# Minibinder mutants against a DUF5063 domain-containing protein

The target is a DUF5063 domain-containing protein from Bacteroidales.

Target sequence: MKKKTNTVYDRNTVEFVTVALEYCTFMEGAAQMEQLDFVDKATKILPLLYLKAALLPEEDVDDMFDPELYVTETMYDAVRTDVAGLLGEHDTYLDTFRPDMAYSETPIAAFISEDLADVYQDVGNFVSLFRQGNEEVMQEAVALCRTNFCNYWGQRLLNALKALHDLRYRDDDLKEQ

Starting binder sequence: MDSLEKLLKVIEEMNEEQRKKFLSFLKMALSEGIDIDALVEEVYERREEFPDPEEQIRRLRRMFRKFN

Backbone model:
């Protein structure tokens, strides 16, 4: 018998897969984009990716599910480096979202390129599992991706989005230069 | 309007059987290395010629086989 909660073909799941594919293509094509075009598209695709991830069903991941990971350190570094080079001086921001850091004497530098590459790594691994897998593997991949969204890359996405929003709409130098 | 947003509107109107076929189509497109952005634009530009999502998926599947 199939699992009672077969959600692989739910509208929200299919929409997430579609947006996930677009995000991976977006990141992999970053080196070929103009800086303003990249920032502009990122401020549109990141909220969409966040929403579709948030709408995924909350399912437990099978403890025995231990897939091979598609996105290697080389792939991660390539995407990160491309975005860092594209953003240049705009890649760095001061991370102020940690409650225990409210009284820090030195803010911690963070990087949009690293945040976006962290998201790319999990989303890219998801896309690979979804592409290669049968229904059971696809179902576990959705559950794993949703779990990692909740525990990790959802926050990375929001940190990057805040910095990119400021760059896109508050920093007139990007538009003027 | 973004081509992705237009495709998501098409997906929203699919039933489960249509979504299964659409996912099968996406998996095939990925296997053949076809650019997803180009697919999204093609699906939307021709949506008036495909009155239901199942027909749109079938047309895209045939189009991919022609390019490979």
């Amino acid at each position: 018998m199939k699992k009672k909660t077969n959600t692989v073909y739910d509208r929200n799941t299919v929409e997430f897969v579609t947006v996930a594919l677009e995000y991976c293509t977006f990141m992999e094509g970053a080196a070929q984009m103009e800086q303003l075009d990249f920032v502009d598209k990122a401020t549109k695709i990141l909220p969409l990716l966040y929403l579709k991830a948030a709408l995924l069903p909350e399912e437990d991941v099978d403890d025995m599910f231990d897939p091979e990971l598609y996105v290697t350190e080389t792939m991660y570094d390539a995407v990160r480096t491309d975005v860092a080079g594209l953003l240049g001086e705009h890649d760095t921001y001061l991370d102020t979202f940690r409650p225990d850091m409210a009284y820090s004497e030195t803010p911690i530098a963070a990087f949009i390129s690293e945040d976006l590459a962290d998201v790319y790594q999990d989303v890219g691994n998801f896309v690979s599992l979804f592409r290669q897998g049968n229904e059971e593997v696809m179902q576990e991949a959705v559950a794993l991706c949703r779990t990692n969204f909740c525990n990790y890359w959802g926050q990375r996405l929001l940190n990057a989005l805040k910095a990119l929003h400021d760059l896109r709409y508050r920093d007139d130098d990007l538009k003027e230069q | 309007m973004d081509s992705l947003e237009k495709l998501l509107k098409v997906i929203e109107e699919m039933n489960e059987e249509q979504r299964k076929k659409f996912l099968s189509f996406l998996k095939m497109a990925l296997s053949e290395g076809i650019d997803i952005d180009a697919l999204v634009e093609e699906v939307y530009e021709r949506r008036e010629e495909f009155p239901d999502p199942e027909e749109q998926i079938r047309r895209l599947r045939r189009m991919f086989r022609k390019f490979n």

All structures and binding effects described here were predicted by computation, and none was measured.

## The contact faces of binder helices 1 and 2

The first mutant was K9R/L30A/D35N. Binder L30, on helix 2, lay against target L21 and R131, while K9 and D35 had no lasting contact with the target. Predicted binding was far weaker, and the mutant could not be placed reliably on the target. Shortening L30, the only interface residue of the three, probably removed useful nonpolar packing.

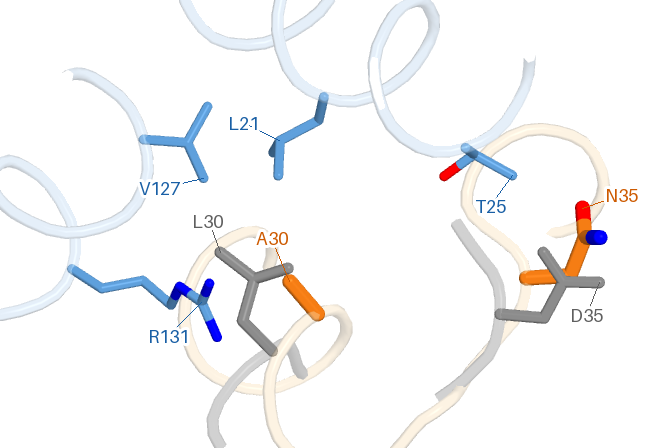
L30A and D35N near target L21, T25, V127 and R131, with old side chains in gray, new ones in orange and target residues in blue. Here and below, any dashes link polar atoms that lie close in one sampled model; only those that persist from model to model count as bonds in the text.

L8E/F22M/L26M changed binder L8, which sat among target E15, T18, V19 and L48 on behalf of helix 1, along with F22 and L26, which met target V14 and L21 respectively. It ranked far worse, with no dependable binding position. The methionines preserved nonpolar character, so the likelier problem was a glutamate in a largely hydrophobic site beside the acidic target E15.

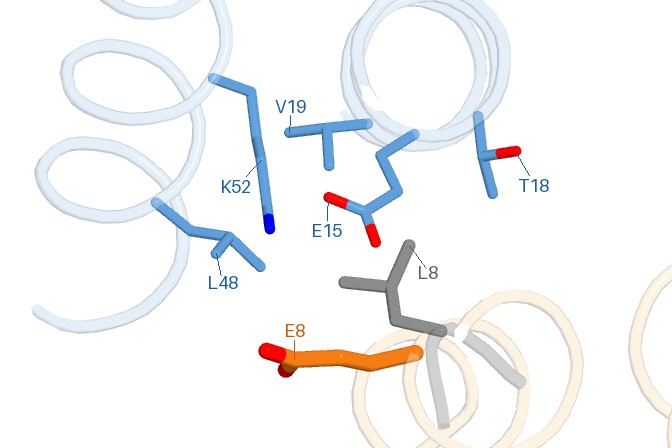
L8E with target E15, T18, V19, L48 and K52.

L23R/L26V/K27D altered three helix 2 residues. Binder L23 had rested on target V8, Y9, V14 and F130, and L26 on L21. Binder K27 had lain along target R131 and M138, hydrogen bonding to the backbone of G133. The combination was predicted to be very harmful, and its placement was uncertain. Burying an arginine in a hydrophobic patch, shortening residue 26 and losing the lysine's reach could each have contributed.

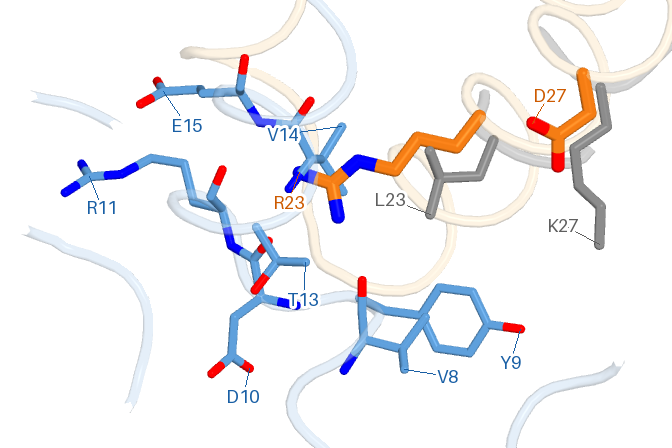
L23R and K27D, superimposed on the earlier design's pose, with target V8, Y9, R11, V14 and E15.

## Binder positions 23 to 34

In L23I/L30E, the mutations replaced the binder leucine facing target V8, Y9, V14 and F130 and the one facing L21 and R131. This mutant ranked far worse than the starting design and had no convincing docked structure. Glutamate might in principle pair with target R131, but it would be a poor partner for L21, making L30E the more suspect change.

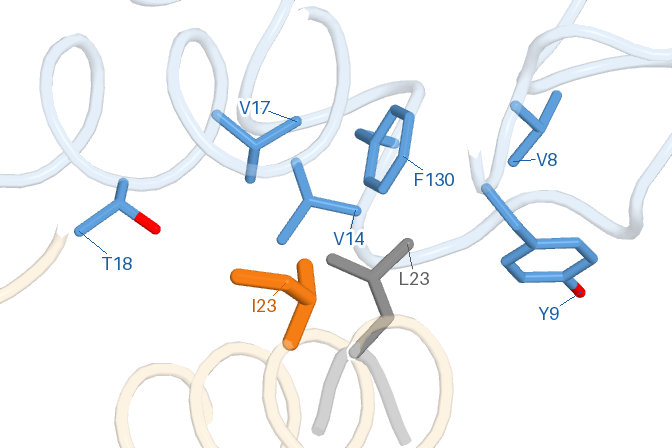
L23I, overlaid on the earlier design's pose, with target V8, Y9, V14, V17 and F130.

L23F/K27Y/L30I put aromatic rings in place of binder L23, by target V14 and F130, and K27, by target G133 and M138. It also swapped the leucine on target L21 for its isomer. Predicted binding became much weaker, and the complex was poorly defined. The rings may have been too bulky, or isoleucine the wrong shape; hydrophobic character alone was apparently not enough.

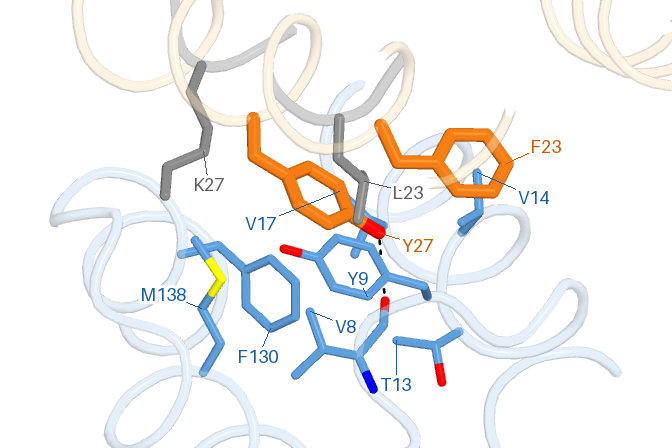
K27Y and L23F with target Y9, V14, V17, F130 and M138.

L30A/I34V trimmed the binder's contact with target L21 and R131 and shortened I34, a loop residue with no regular target contact. The pair was predicted to weaken binding greatly, leaving the binding position unresolved. L30A had now given the same result with different companions, which pointed to the leucine, although I34V could have disturbed the binder's own packing.

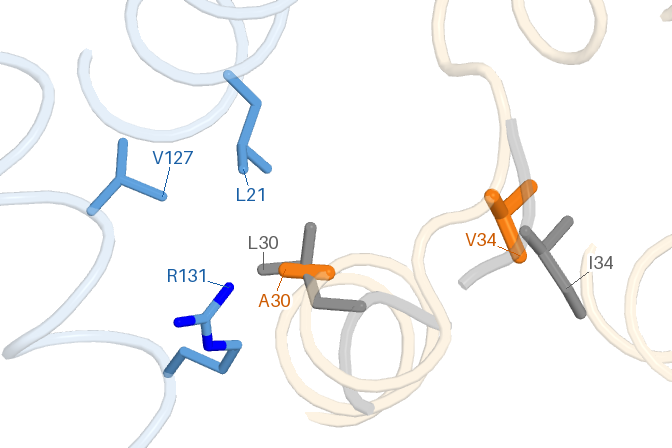
L30A and I34V beside target L21, V127 and R131.

## The helix 1 leucines and the patch around target F130

L4T/L8S/K27L changed both main binder helices. L4 had touched target T18, E22 and L48, L8 had touched E15, T18, V19 and L48, and K27 had reached R131, G133 and M138. The mutant ranked far worse and could not be docked with confidence. Small polar residues presumably left target L48 poorly covered, and a leucine side chain could not hydrogen bond to G133.

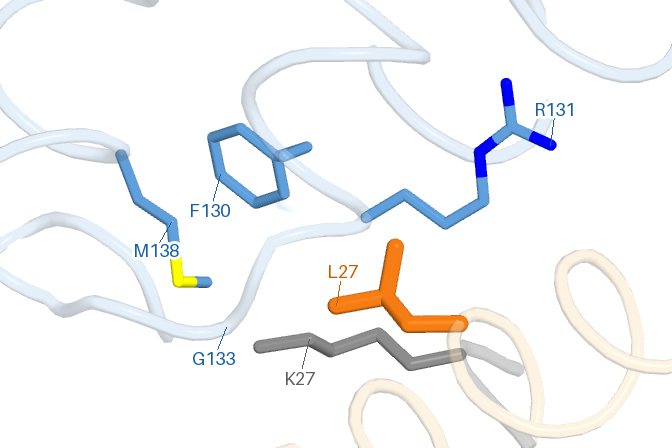
K27L with target F130, R131, G133 and M138.

L23I/D52E/F67K paired a change at the binder leucine on target V8, Y9, V14 and F130 with mutations of D52, in a loop, and F67, on helix 4, both out of steady contact. Predicted binding was stronger, and this became the best design so far, with all three mutations carried forward. Binder I23 kept target Y9, V14 and F130 but lost V8, while E52 and K67 stayed clear of the target. These contacts did not explain the gain. Isoleucine was evidently tolerated, however, which further implicated L30E in the earlier L23I/L30E mutant.

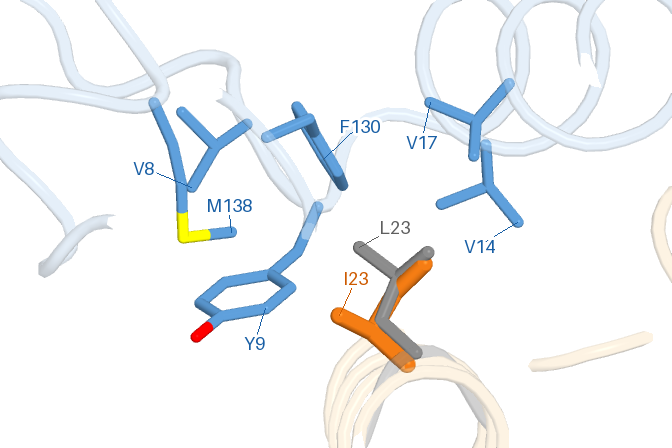
L23I with target V8, Y9, V14, V17, F130 and M138.

## The edges near target R11 and E22

E12D/E16Q/D37K addressed three acidic binder residues. E12 had leaned on target R11 and formed a salt bridge with it, E16 had grazed Y9, and D37 had sat close to the like-charged E22. The mutant ranked worse than the best design so far. Binder D12 retained the salt bridge but lost the packing and lay near the acidic target E15. Q16 still grazed target Y9, and K37 found no steady partner. The shorter acid may have fitted less well, and removing the like-charge pair at target E22 brought no net benefit.

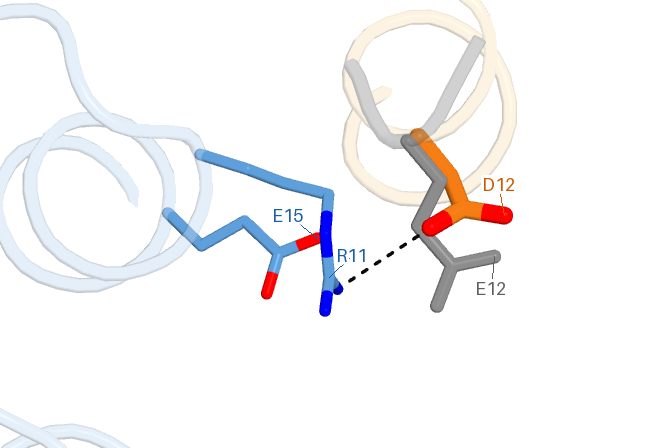
E12D between target R11 and E15.

E5L/V40I changed binder E5 on helix 1, which had no persistent target contact, and V40 on helix 3, which just brushed target E22. Together they were predicted to be helpful, and both were kept in the new best design so far. Binder L5 lightly touched target L48, and I40 still only brushed E22. Extra nonpolar surface near L48, or better packing within the binder, might account for the gain, but such faint contacts were thin evidence.

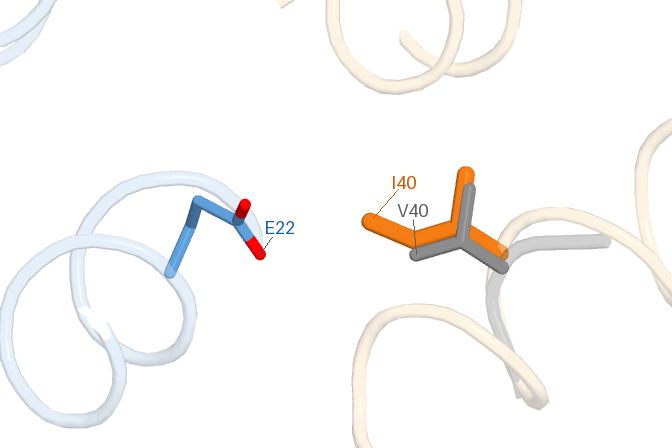
V40I beside target E22.

E12Q/L30A neutralized binder E12, which now rested on target R11 close to E15, and shortened the leucine on target L21 and R131. Predicted binding was far weaker, with no trustworthy model of the complex. This matched the other L30A mutants, so little could be inferred about glutamine at position 12.

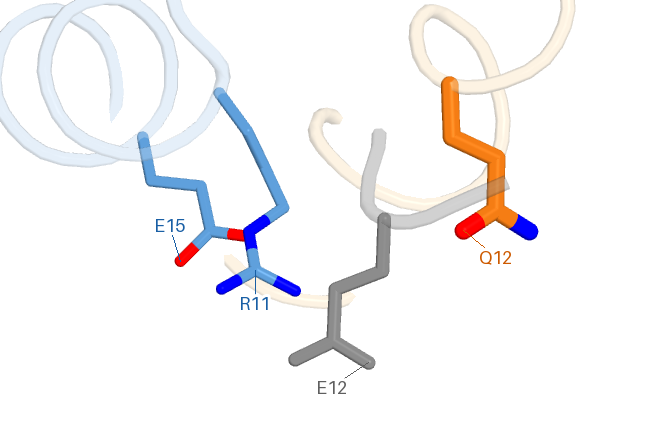
E12Q, superimposed on the earlier design's pose, with target R11 and E15.

L7I/R19A/I40V changed binder L7, which lay on target T18, and R19, which hydrogen bonded to the backbone of target Y9 and stretched across D10, R11 and V14. It also restored valine at position 40, near target E22. The set was predicted to be harmless but no improvement, and was not kept. Binder A19 touched only target Y9, I7 skimmed T18, and V40 skimmed T18 and E22. Elsewhere, binder L4 gained contact with target V19, and E12 with E15. The arginine's extensive contacts seemed dispensable here, perhaps because the new ones compensated.

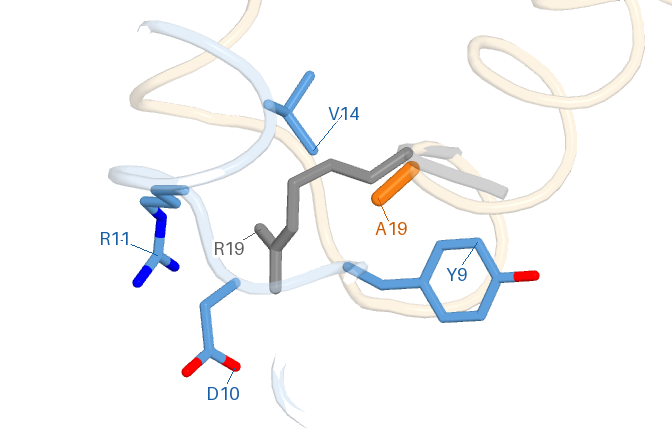
R19A with target Y9, D10, R11 and V14.

## Binder helix 1 and its neighbors

L4E/L7E placed acids where binder L4 had met target T18, E22 and L48 and where L7 had met T18. The pair was predicted to weaken binding. Binder E4 touched target I45 and L48, while E7 lay against T18 and the like-charged E22. Binder L8 traded target V19 for K52 and I11 gained T18, but M1 lost I45 and I36 lost T25. Charge repulsion and poorer nonpolar packing probably shifted the helix.

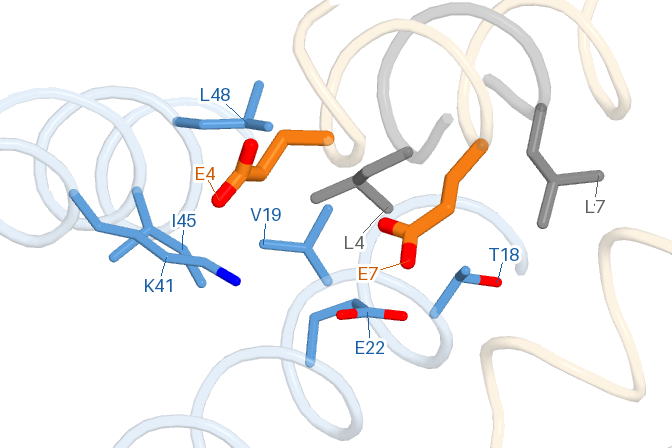
L4E and L7E with target T18, V19, E22, K41, I45 and L48.

L7K/K20R introduced a positive charge at the binder leucine on target T18 and exchanged the lysine on target Y9 for arginine. Predicted binding was essentially unchanged, and the best design so far stayed in place. Both residues kept their partners and added salt bridges, binder K7 to target E22 and R20 to E135. Binder L8, I11 and I36 gained contact with target T18, while M1 lost I45 and I36 lost T25. Exposed salt bridges often yield little because water competes for the charges, which may explain the flat result.

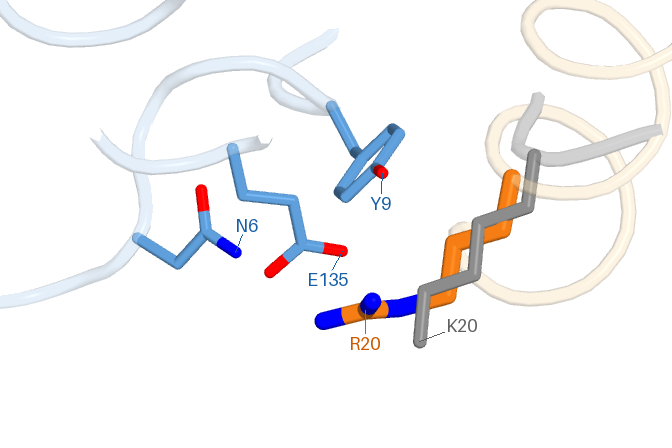
K20R with target N6, Y9 and E135.

E12I/I36V replaced the binder glutamate beside target R11 and E15 and shortened I36, which extended from helix 3 to target L21 and T25. It ranked far worse. Binder I12 held target R11 only through a backbone hydrogen bond, V36 kept L21 but lost T25, and L8 gained T18. Because the T25 contact had also vanished in L7K/K20R without a net cost, the loss of glutamate's fit against R11 was the more plausible cause, though neither mutation was tested alone.

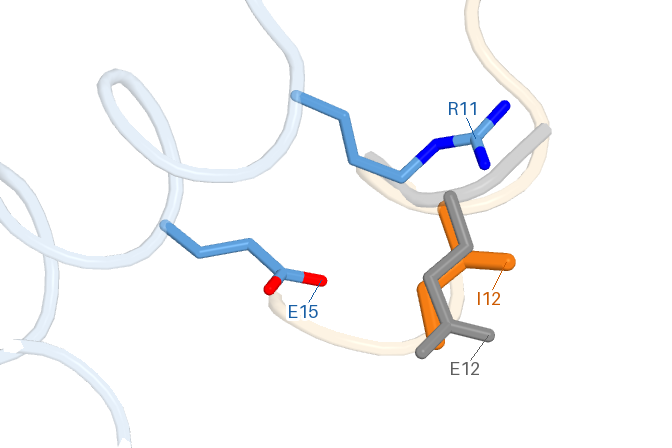
E12I with target R11 and E15.

## Around binder L8 and L30

L8R/L30K put basic residues at binder L8, then in contact with target E15, V19 and L48, and L30, in contact with L21 and R131. The mutations were predicted to be very harmful, and no reliable arrangement of the complex emerged. Both charges would have entered partly hydrophobic sites, and binder K30 could also have been repelled by target R131.

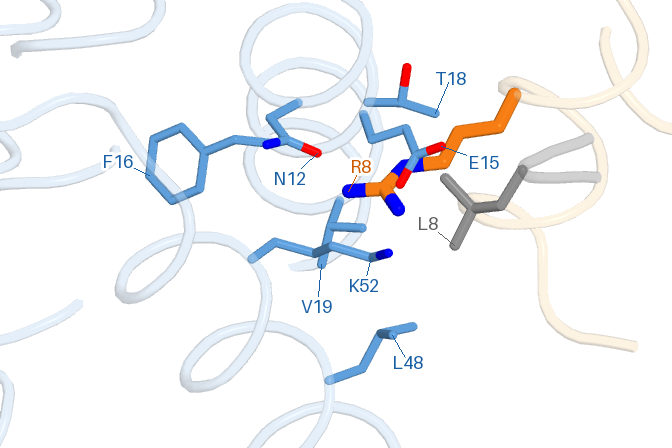
L8R, overlaid on the earlier design's pose, with target E15, T18, V19, L48 and K52.

E16P/L30K changed binder E16, an early helix 2 residue that only grazed target Y9, together with the leucine on target L21 and R131. Predicted binding was again much weaker, and the binder's position was uncertain. Proline can be accommodated at the start of a helix, so losing L30 was the likelier cause, although backbone strain could not be excluded.

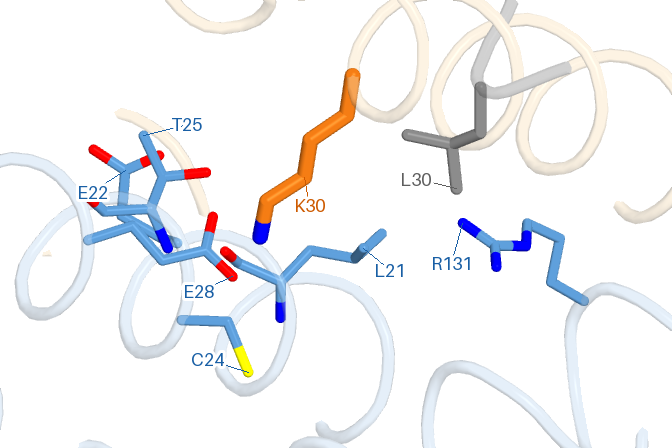
L30K, superimposed on the earlier design's pose, with target L21, E22, T25, E28 and R131.

L8K/I11R/K20I altered binder L8 on target E15, V19 and L48, I11 on V14 and E15, and K20 on Y9. The mutant ranked far worse and lacked a credible docked position. Any attraction to target E15 was probably outweighed by the loss of two hydrophobic side chains along helix 1. The effect of K20I could not be separated.

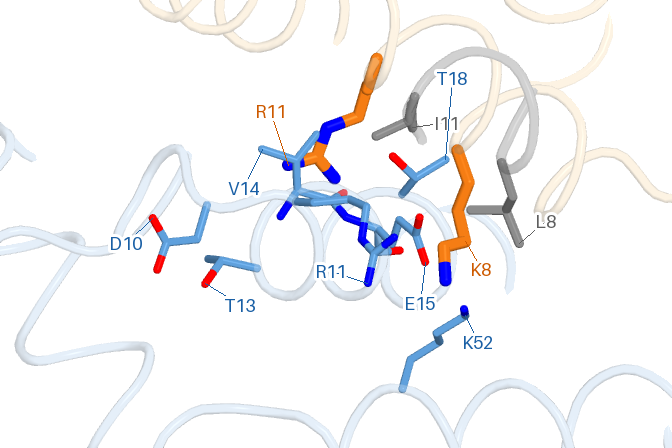
L8K and I11R, overlaid on the earlier design's pose, with target R11, V14, E15, T18 and K52.

## The complete interface

The best design overall carried E5L/L23I/V40I/D52E/F67K. It ranked far better than the starting design, and its interface was predicted with confidence.

Final binder sequence: MDSLLKLLKVIEEMNEEQRKKFISFLKMALSEGIDIDALIEEVYERREEFPEPEEQIRRLRRMFRKKN

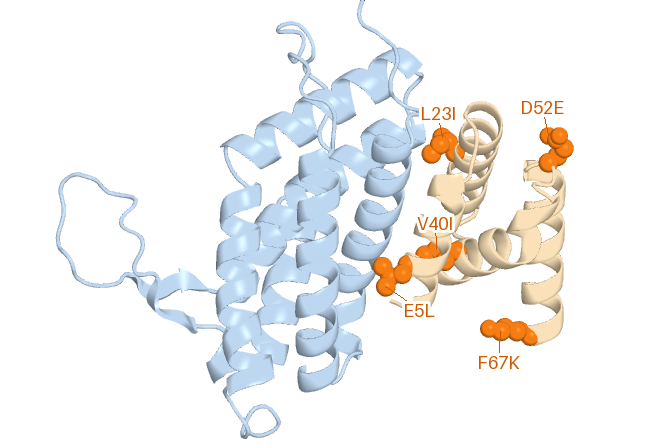
The final complex, with the target in pale blue, the binder in pale orange and side chains that differ from the start as orange spheres.

## What the target wants from a binder

The predictions favored hydrophobic side chains along the target helix running from V14 to T25. On binder helix 1, L4 and L8 covered the region around target T18, V19 and L48, and I11 met V14. On helix 2, F22 and I23 covered the V14 and F130 patch, and L26 and L30 met L21, joined by I36 from helix 3. Leucine at binder positions 8 and 30 had the strongest support: every mutant that replaced either ranked far worse, although always with other mutations present.

At the edges, the predictions favored keeping binder K27, which reached the backbone of target G133, and E12, which lay against target R11. Binder positions 7, 19 and 20 appeared more forgiving, but added salt bridges brought no predicted gain. Both improvements combined a conservative hydrophobic swap with mutations at positions that had not contacted the target.

The changes to avoid, on these predictions, were charged or small polar residues at binder positions 4, 8, 11, 23 and 30, shortening of L30, and an acid at position 7 facing target E22.